The target is a CopG family transcriptional regulator: MSEPTGKYSITMPRDIAEAAKARSGPSGLSAYVAAAVARQIERDNLNEIIQVAEAEHGPVSDEEIQSARDQLHRARSQQQTQGGANAA

The starting binder is a 64-residue minibinder: SKEEKEEILKRLYNALETLYAEFQYGKELLRNGDMSEEEFKEFKEELKEEKKDIEKAIAIILKQ

The site considered here is a mostly helical stretch of the target, from A22 to Q79, with both charged and nonpolar side chains. The starting binder has two helices and no reliably predicted position on the target. Every structure and outcome below comes from a computational model, and none has been tested experimentally.

Does E17I with I54A, one mutation in each binder helix, weaken or strengthen association with the target? Neither original residue has dependable contacts.

Prediction: It weakens it. The variant also lacks a reliable placement, so contacts cannot explain the decline. The starting binder remains the running best.

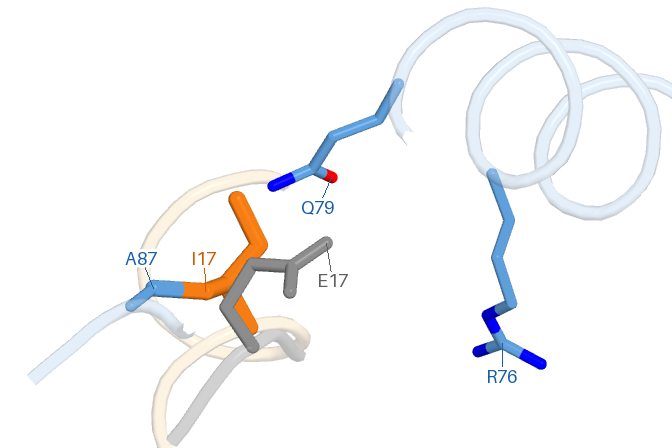
Binder mutation E17I near target R76, Q79 and A87, with the old side chain gray, the new one orange and target residues blue. Throughout, dashed lines are the polar contacts of just the one model drawn; only those that persist from model to model count as bonds in the text.

Is there any binding benefit from I54L, E55R, A59N and I61P? All lie in the binder's second helix, with no established target partners.

Prediction: None, the set is a liability. The binding position stays uncertain. Proline tends to disrupt helices, but its effect cannot be separated from the others, and all four are dropped.

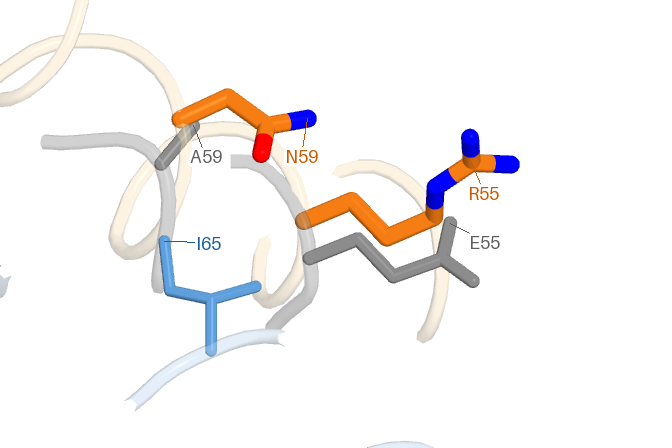
E55R and A59N near target I65, with the old binder superimposed on the new pose.

Do E17L and I58W leave the binder's prospects intact? These residues, in the first and second helix respectively, have no known contacts to lose.

Prediction: Yes, and they improve binding greatly. The binder now takes up a well-defined position. Its L17 rests against target R76, while W58 lies on target A68 and L72 and hydrogen-bonds to Q71. Tryptophan plausibly suits this spot because it combines a broad nonpolar ring with a hydrogen-bond donor, and leucine can cover the hydrocarbon stem of arginine. Both mutations enter the running best and share the credit.

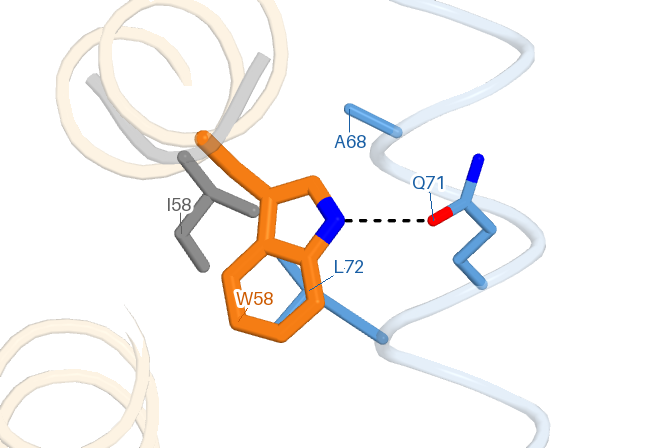
I58W beside target A68, Q71 and L72.

Does A15M with L16F weaken or strengthen the association? In the binder's first helix, A15 has no consistent partner and L16 touches target L72.

Prediction: It strengthens it. M15 reaches target E42 and L46, and F16 spans L72, H73 and R76. Binder Y13 also gains a hydrogen bond to the target's R76 backbone, and binder K51 gains one to H73. The larger side chains probably fill space that was left open. This variant becomes the running best.

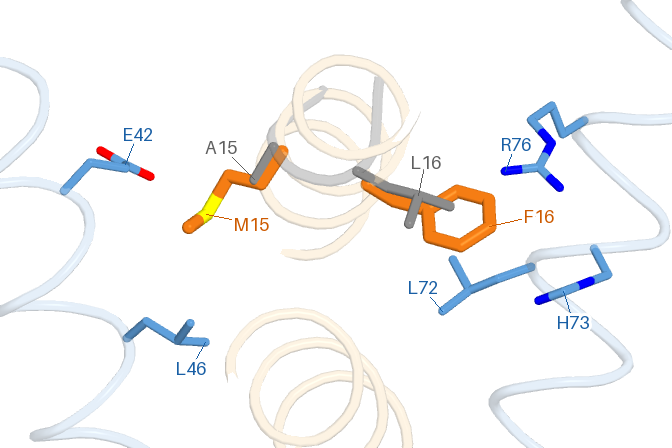
L16F and A15M with target E42, L46, L72, H73 and R76.

Is there any binding benefit from K51L and D53Q in the second helix? Binder K51 hydrogen-bonds to target H73 but sits near the like-charged R69, and binder D53 lies against target L46 and I50.

Prediction: No benefit, no harm. L51 loses steady contact and Q53 keeps only I50, while binder R11 and E50 form salt bridges with target E42 and R39, respectively. Gains and losses may cancel. The running best is unchanged.

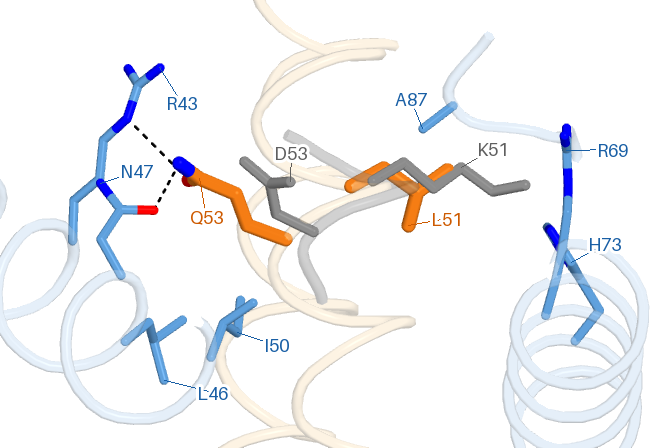
D53Q and K51L near target L46, I50, R69 and H73.

Do K56Y and W58L leave binding intact? In the second helix, binder K56 lies across target I50, V60 and I65 and pairs with E54, while binder W58 engages target A68, Q71 and L72.

Prediction: No, they impair it severely. The model can no longer place the binder reliably. Tyrosine cannot form the salt bridge, and leucine lacks tryptophan's ring and hydrogen bond, so either change could be responsible. Neither is kept.

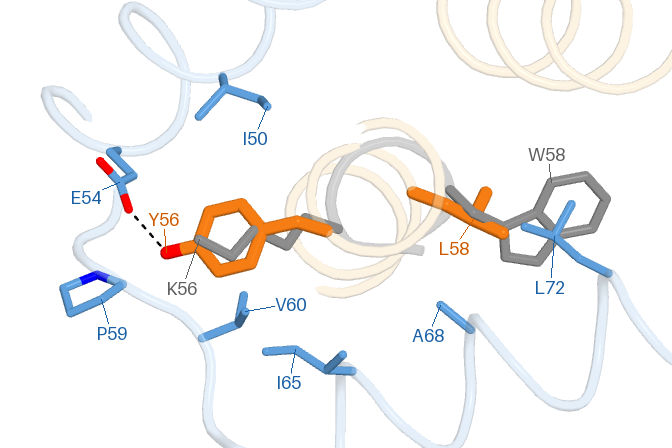
K56Y and W58L with target I50, E54, V60, I65, A68 and L72.

Does the R11Y, L17V, D53N and A57K variant weaken or strengthen the association? Binder R11 has no regular partner, L17 touches target R76, D53 touches target L46 and I50, and A57 only grazes that same patch.

Prediction: It weakens it greatly. Binder Y11 reaches target L46, and K57 meets target I50 and hydrogen-bonds to N47. However, V17 only brushes target R76 and Q79, N53 loses its hold, and several other contacts vanish, including binder M15 with target E42. The new contacts apparently cannot replace the old ones, and the variant is discarded.

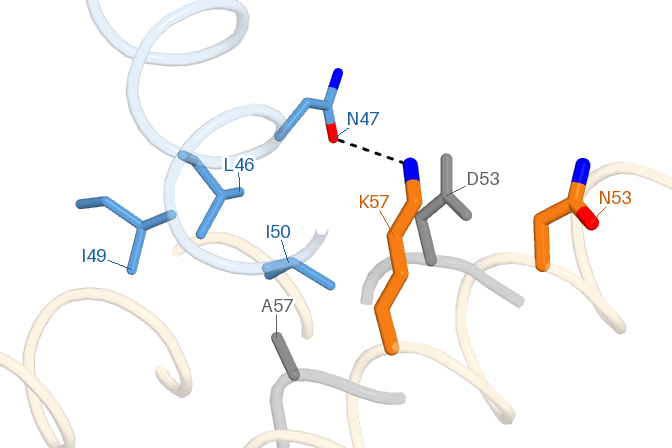
A57K and D53N near target L46, N47, I49 and I50.

Is there any binding benefit from R11L, L12F, E50D and K63R? In the first helix, binder R11 makes no lasting contact and L12 skims target L46. In the second, binder E50 and K63 form salt bridges with target R43 and E64, respectively.

Prediction: None, they are a major liability. The binder loses its defined position although both salt-bridging residues keep their charge. Altered reach or added bulk might matter, but the cause is unresolved. The running best stays.

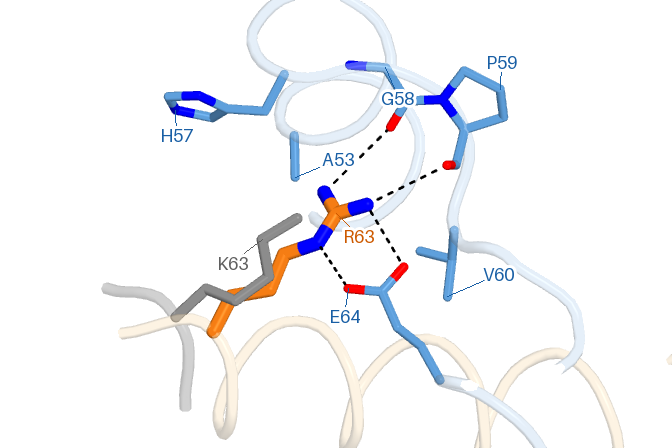
K63R near target H57, V60 and E64.

Do L17Q and D53Y leave binding intact? Binder L17 leans on target R76, and binder D53 on target L46 and I50.

Prediction: No, binding suffers badly. Q17 retains R76 and hydrogen-bonds to target Q79, while Y53 retains I50 and hydrogen-bonds to target N47. Elsewhere some contacts appear, but binder M15, E22 and E55 lose contacts with target E42, R39 and I65, respectively. The fit may have shifted at a cost the new hydrogen bonds cannot repay. Both mutations are dropped.

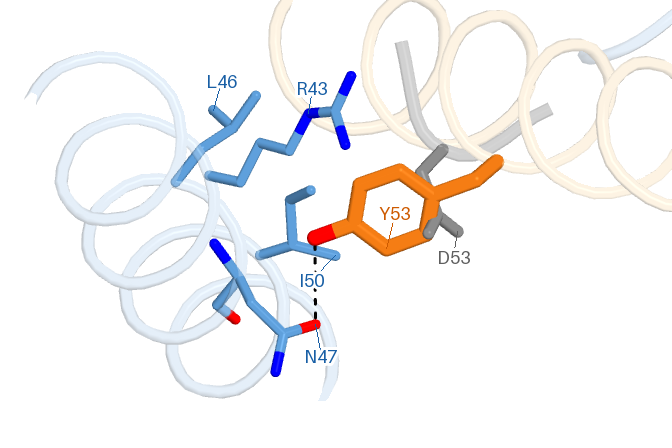
D53Y with target R43, L46, N47 and I50.

Does E22L with E50D weaken or strengthen the association? Binder E22, in the first helix, forms a salt bridge with target R39, and binder E50 forms one with target R43.

Prediction: It weakens it sharply. L22 still touches R39 and D50 pairs with both arginines, while binder E55 loses target I65. The shorter aspartate gives up glutamate's packing against R43, but these contacts do not readily explain so large a decline. Neither mutation is carried forward.

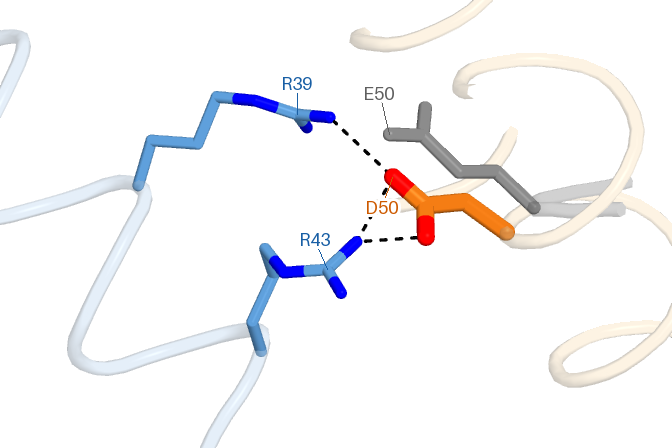
E50D beside target R39 and R43.

Is there any binding benefit from M15Q and I60S? Binder M15 contacts target E42 and L46, and binder I60, in the second helix, nestles against target I50, A53 and V60.

Prediction: None, the pair is very damaging. No dependable binding position survives. Both mutations put polar groups against largely nonpolar surface, which likely undermines hydrophobic packing. The running best holds.

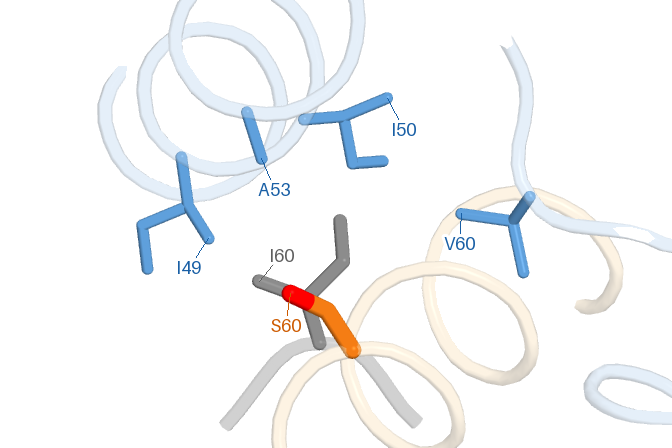
I60S near target I49, I50, A53 and V60, with the variant superimposed on the earlier pose.

Do F16L and K51L leave binding intact? Binder F16 covers target L72, H73 and R76, and binder K51 hydrogen-bonds to target H73.

Prediction: No, they impair it. L16 touches only L72, and L51 has no stable partner. Because K51L did no net harm alongside D53Q, the missing aromatic ring is the likelier cause, although both mutations give up H73. The variant is set aside.

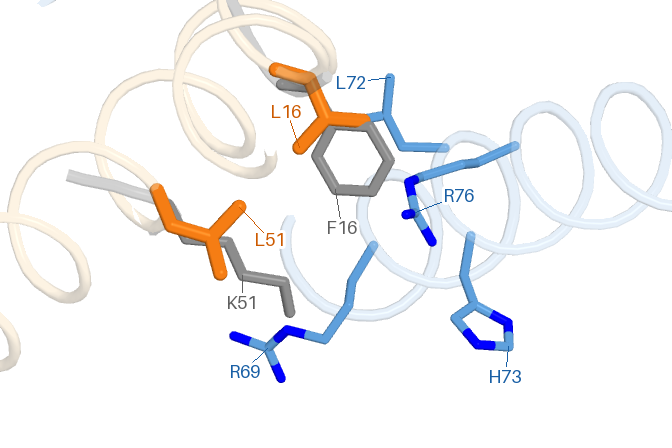
F16L and K51L with target R69, L72, H73 and R76.

Does R11M with K56R weaken or strengthen the association? Binder R11 has no steady contact, while binder K56 rests on target I50, V60 and I65 and pairs with E54.

Prediction: It does neither. M11 just grazes target I49, and R56 keeps the three nonpolar partners without the salt bridge. This suggests that the long stem at binder position 56 matters more than its charge pairing. The running best is retained.

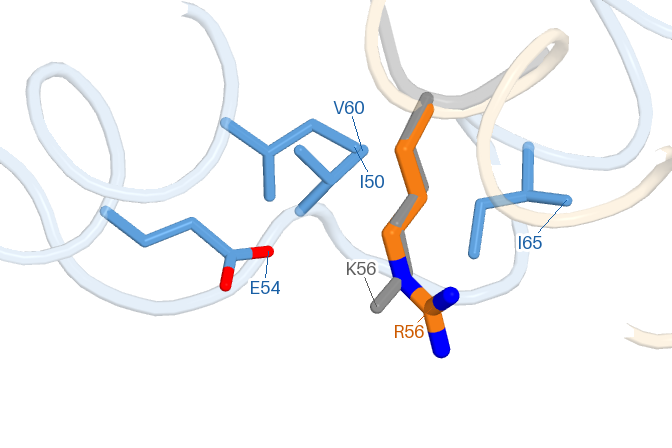
K56R with target I50, E54, V60 and I65.

Is there any binding benefit from M15W and L62K? Binder M15 sits on target E42 and L46, and binder L62, in the second helix, hardly reaches target Q71.

Prediction: No benefit, no harm. W15 keeps both partners and adds target R43, while K62 remains at the fringe. Position 15 appears to have room for a large ring without needing one. Neither mutation is adopted.

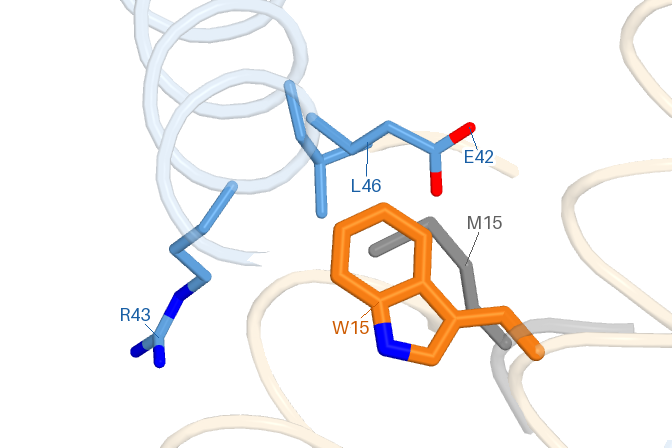
M15W against target E42, R43 and L46.

Do Y13F, F16S, E55Q and A59E leave binding intact? Binder Y13 lies on target A75 and R76, hydrogen-bonding to their backbone and to Q79, and F16 covers target L72, H73 and R76. In the second helix, E55 touches target I65 and pairs with R69, and A59 touches target E64.

Prediction: No, they impair it drastically. The binder's placement becomes uncertain. Losing the ring at 16, neutralizing 55 and placing an acid beside target E64 are all plausible causes. The set is rejected.

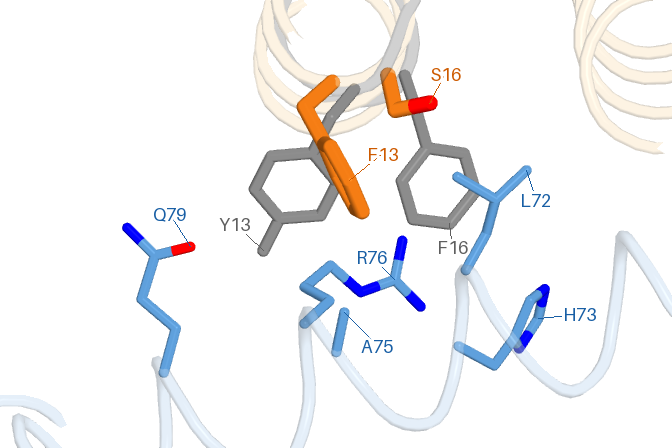
Y13F and F16S near target L72, H73, A75, R76 and Q79, with the variant superimposed on the earlier pose.

Does the Y20L, D53F, E55K and I60K variant weaken or strengthen the association? Binder Y20, in the first helix, touches target R76. Binder D53 and I60 meet the target's nonpolar patch around I50, and binder E55 pairs with target R69.

Prediction: It weakens it severely, leaving no trustworthy arrangement. Lysine at 55 would face a like charge, and lysine at 60 would bring charge into a nonpolar patch, though the other two mutations may also contribute. The running best stands.

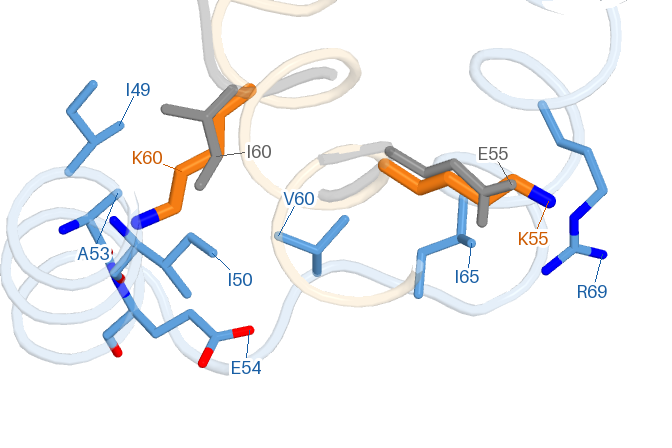
E55K and I60K near target I50, A53, V60, I65 and R69, with the variant superimposed on the earlier pose.

Is there any binding benefit from Y13F, E22Q, L29W and D34V? Binder Y13 hydrogen-bonds to target A75, R76 and Q79, and E22 pairs with target R39. Neither L29, late in the first helix, nor D34, in the loop, has a regular partner.

Prediction: Yes, a clear benefit. W29 lies against target R23 and Y32 and hydrogen-bonds to the R23 backbone, while V34 meets target A22 and R23. F13 and Q22 keep their partners through packing alone, and binder E50 adds a salt bridge to target R39. The wider interface probably outweighs the lost polar bonds, although no single mutation can be credited. All four join the running best.

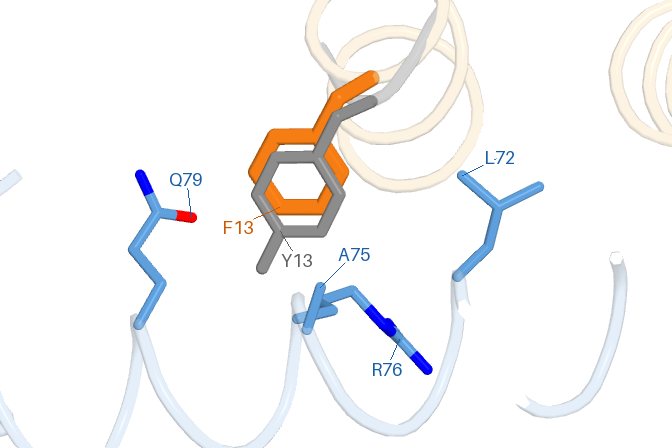
Y13F with target L72, A75, R76 and Q79.

The best design overall carries Y13F, A15M, L16F, E17L, E22Q, L29W, D34V and I58W, and is predicted to bind far better than the start, with a confidently modelled interface: SKEEKEEILKRLFNMFLTLYAQFQYGKEWLRNGVMSEEEFKEFKEELKEEKKDIEKAWAIILKQ

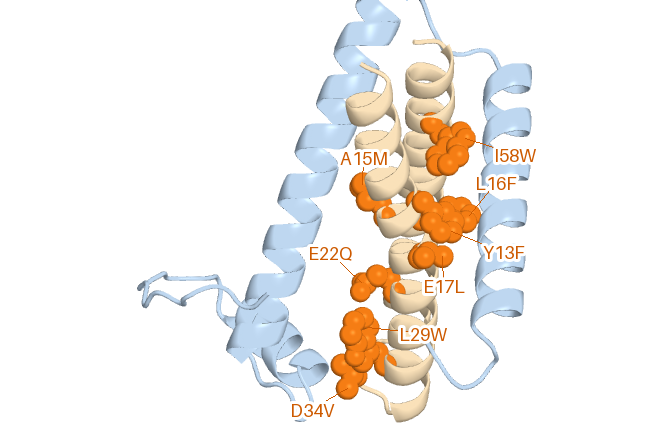
The whole final complex, with the target pale blue, the binder pale orange and side chains that differ from the start as orange spheres.

What does this target want from a binder?

The predictions favor broad nonpolar coverage along both binder helices. Around target L72 to Q79, that means aromatic residues at binder positions 13, 16 and 20 and leucine at 17. Tryptophan at binder 58 suits target A68, Q71 and L72, and methionine or tryptophan at 15 suits target E42 and L46. The target's I50 and V60 patch favors isoleucine at binder 60 and lysine or arginine at 56. Tryptophan at binder 29 with valine at 34 extends the interface to target A22, R23 and Y32.

The favored charges are glutamate at binder 50, facing target R39 and R43, glutamate at 55, facing target R69, and lysine at 63, facing target E64.

The predictions argue against shrinking the rings at binder 16 and 58, making 15, 17 or 60 polar, shortening 50, or removing the negative charge at 55. These cautions come from combined mutations, so each is an inference. Extra hydrogen bonds or salt bridges do not by themselves ensure better predicted binding.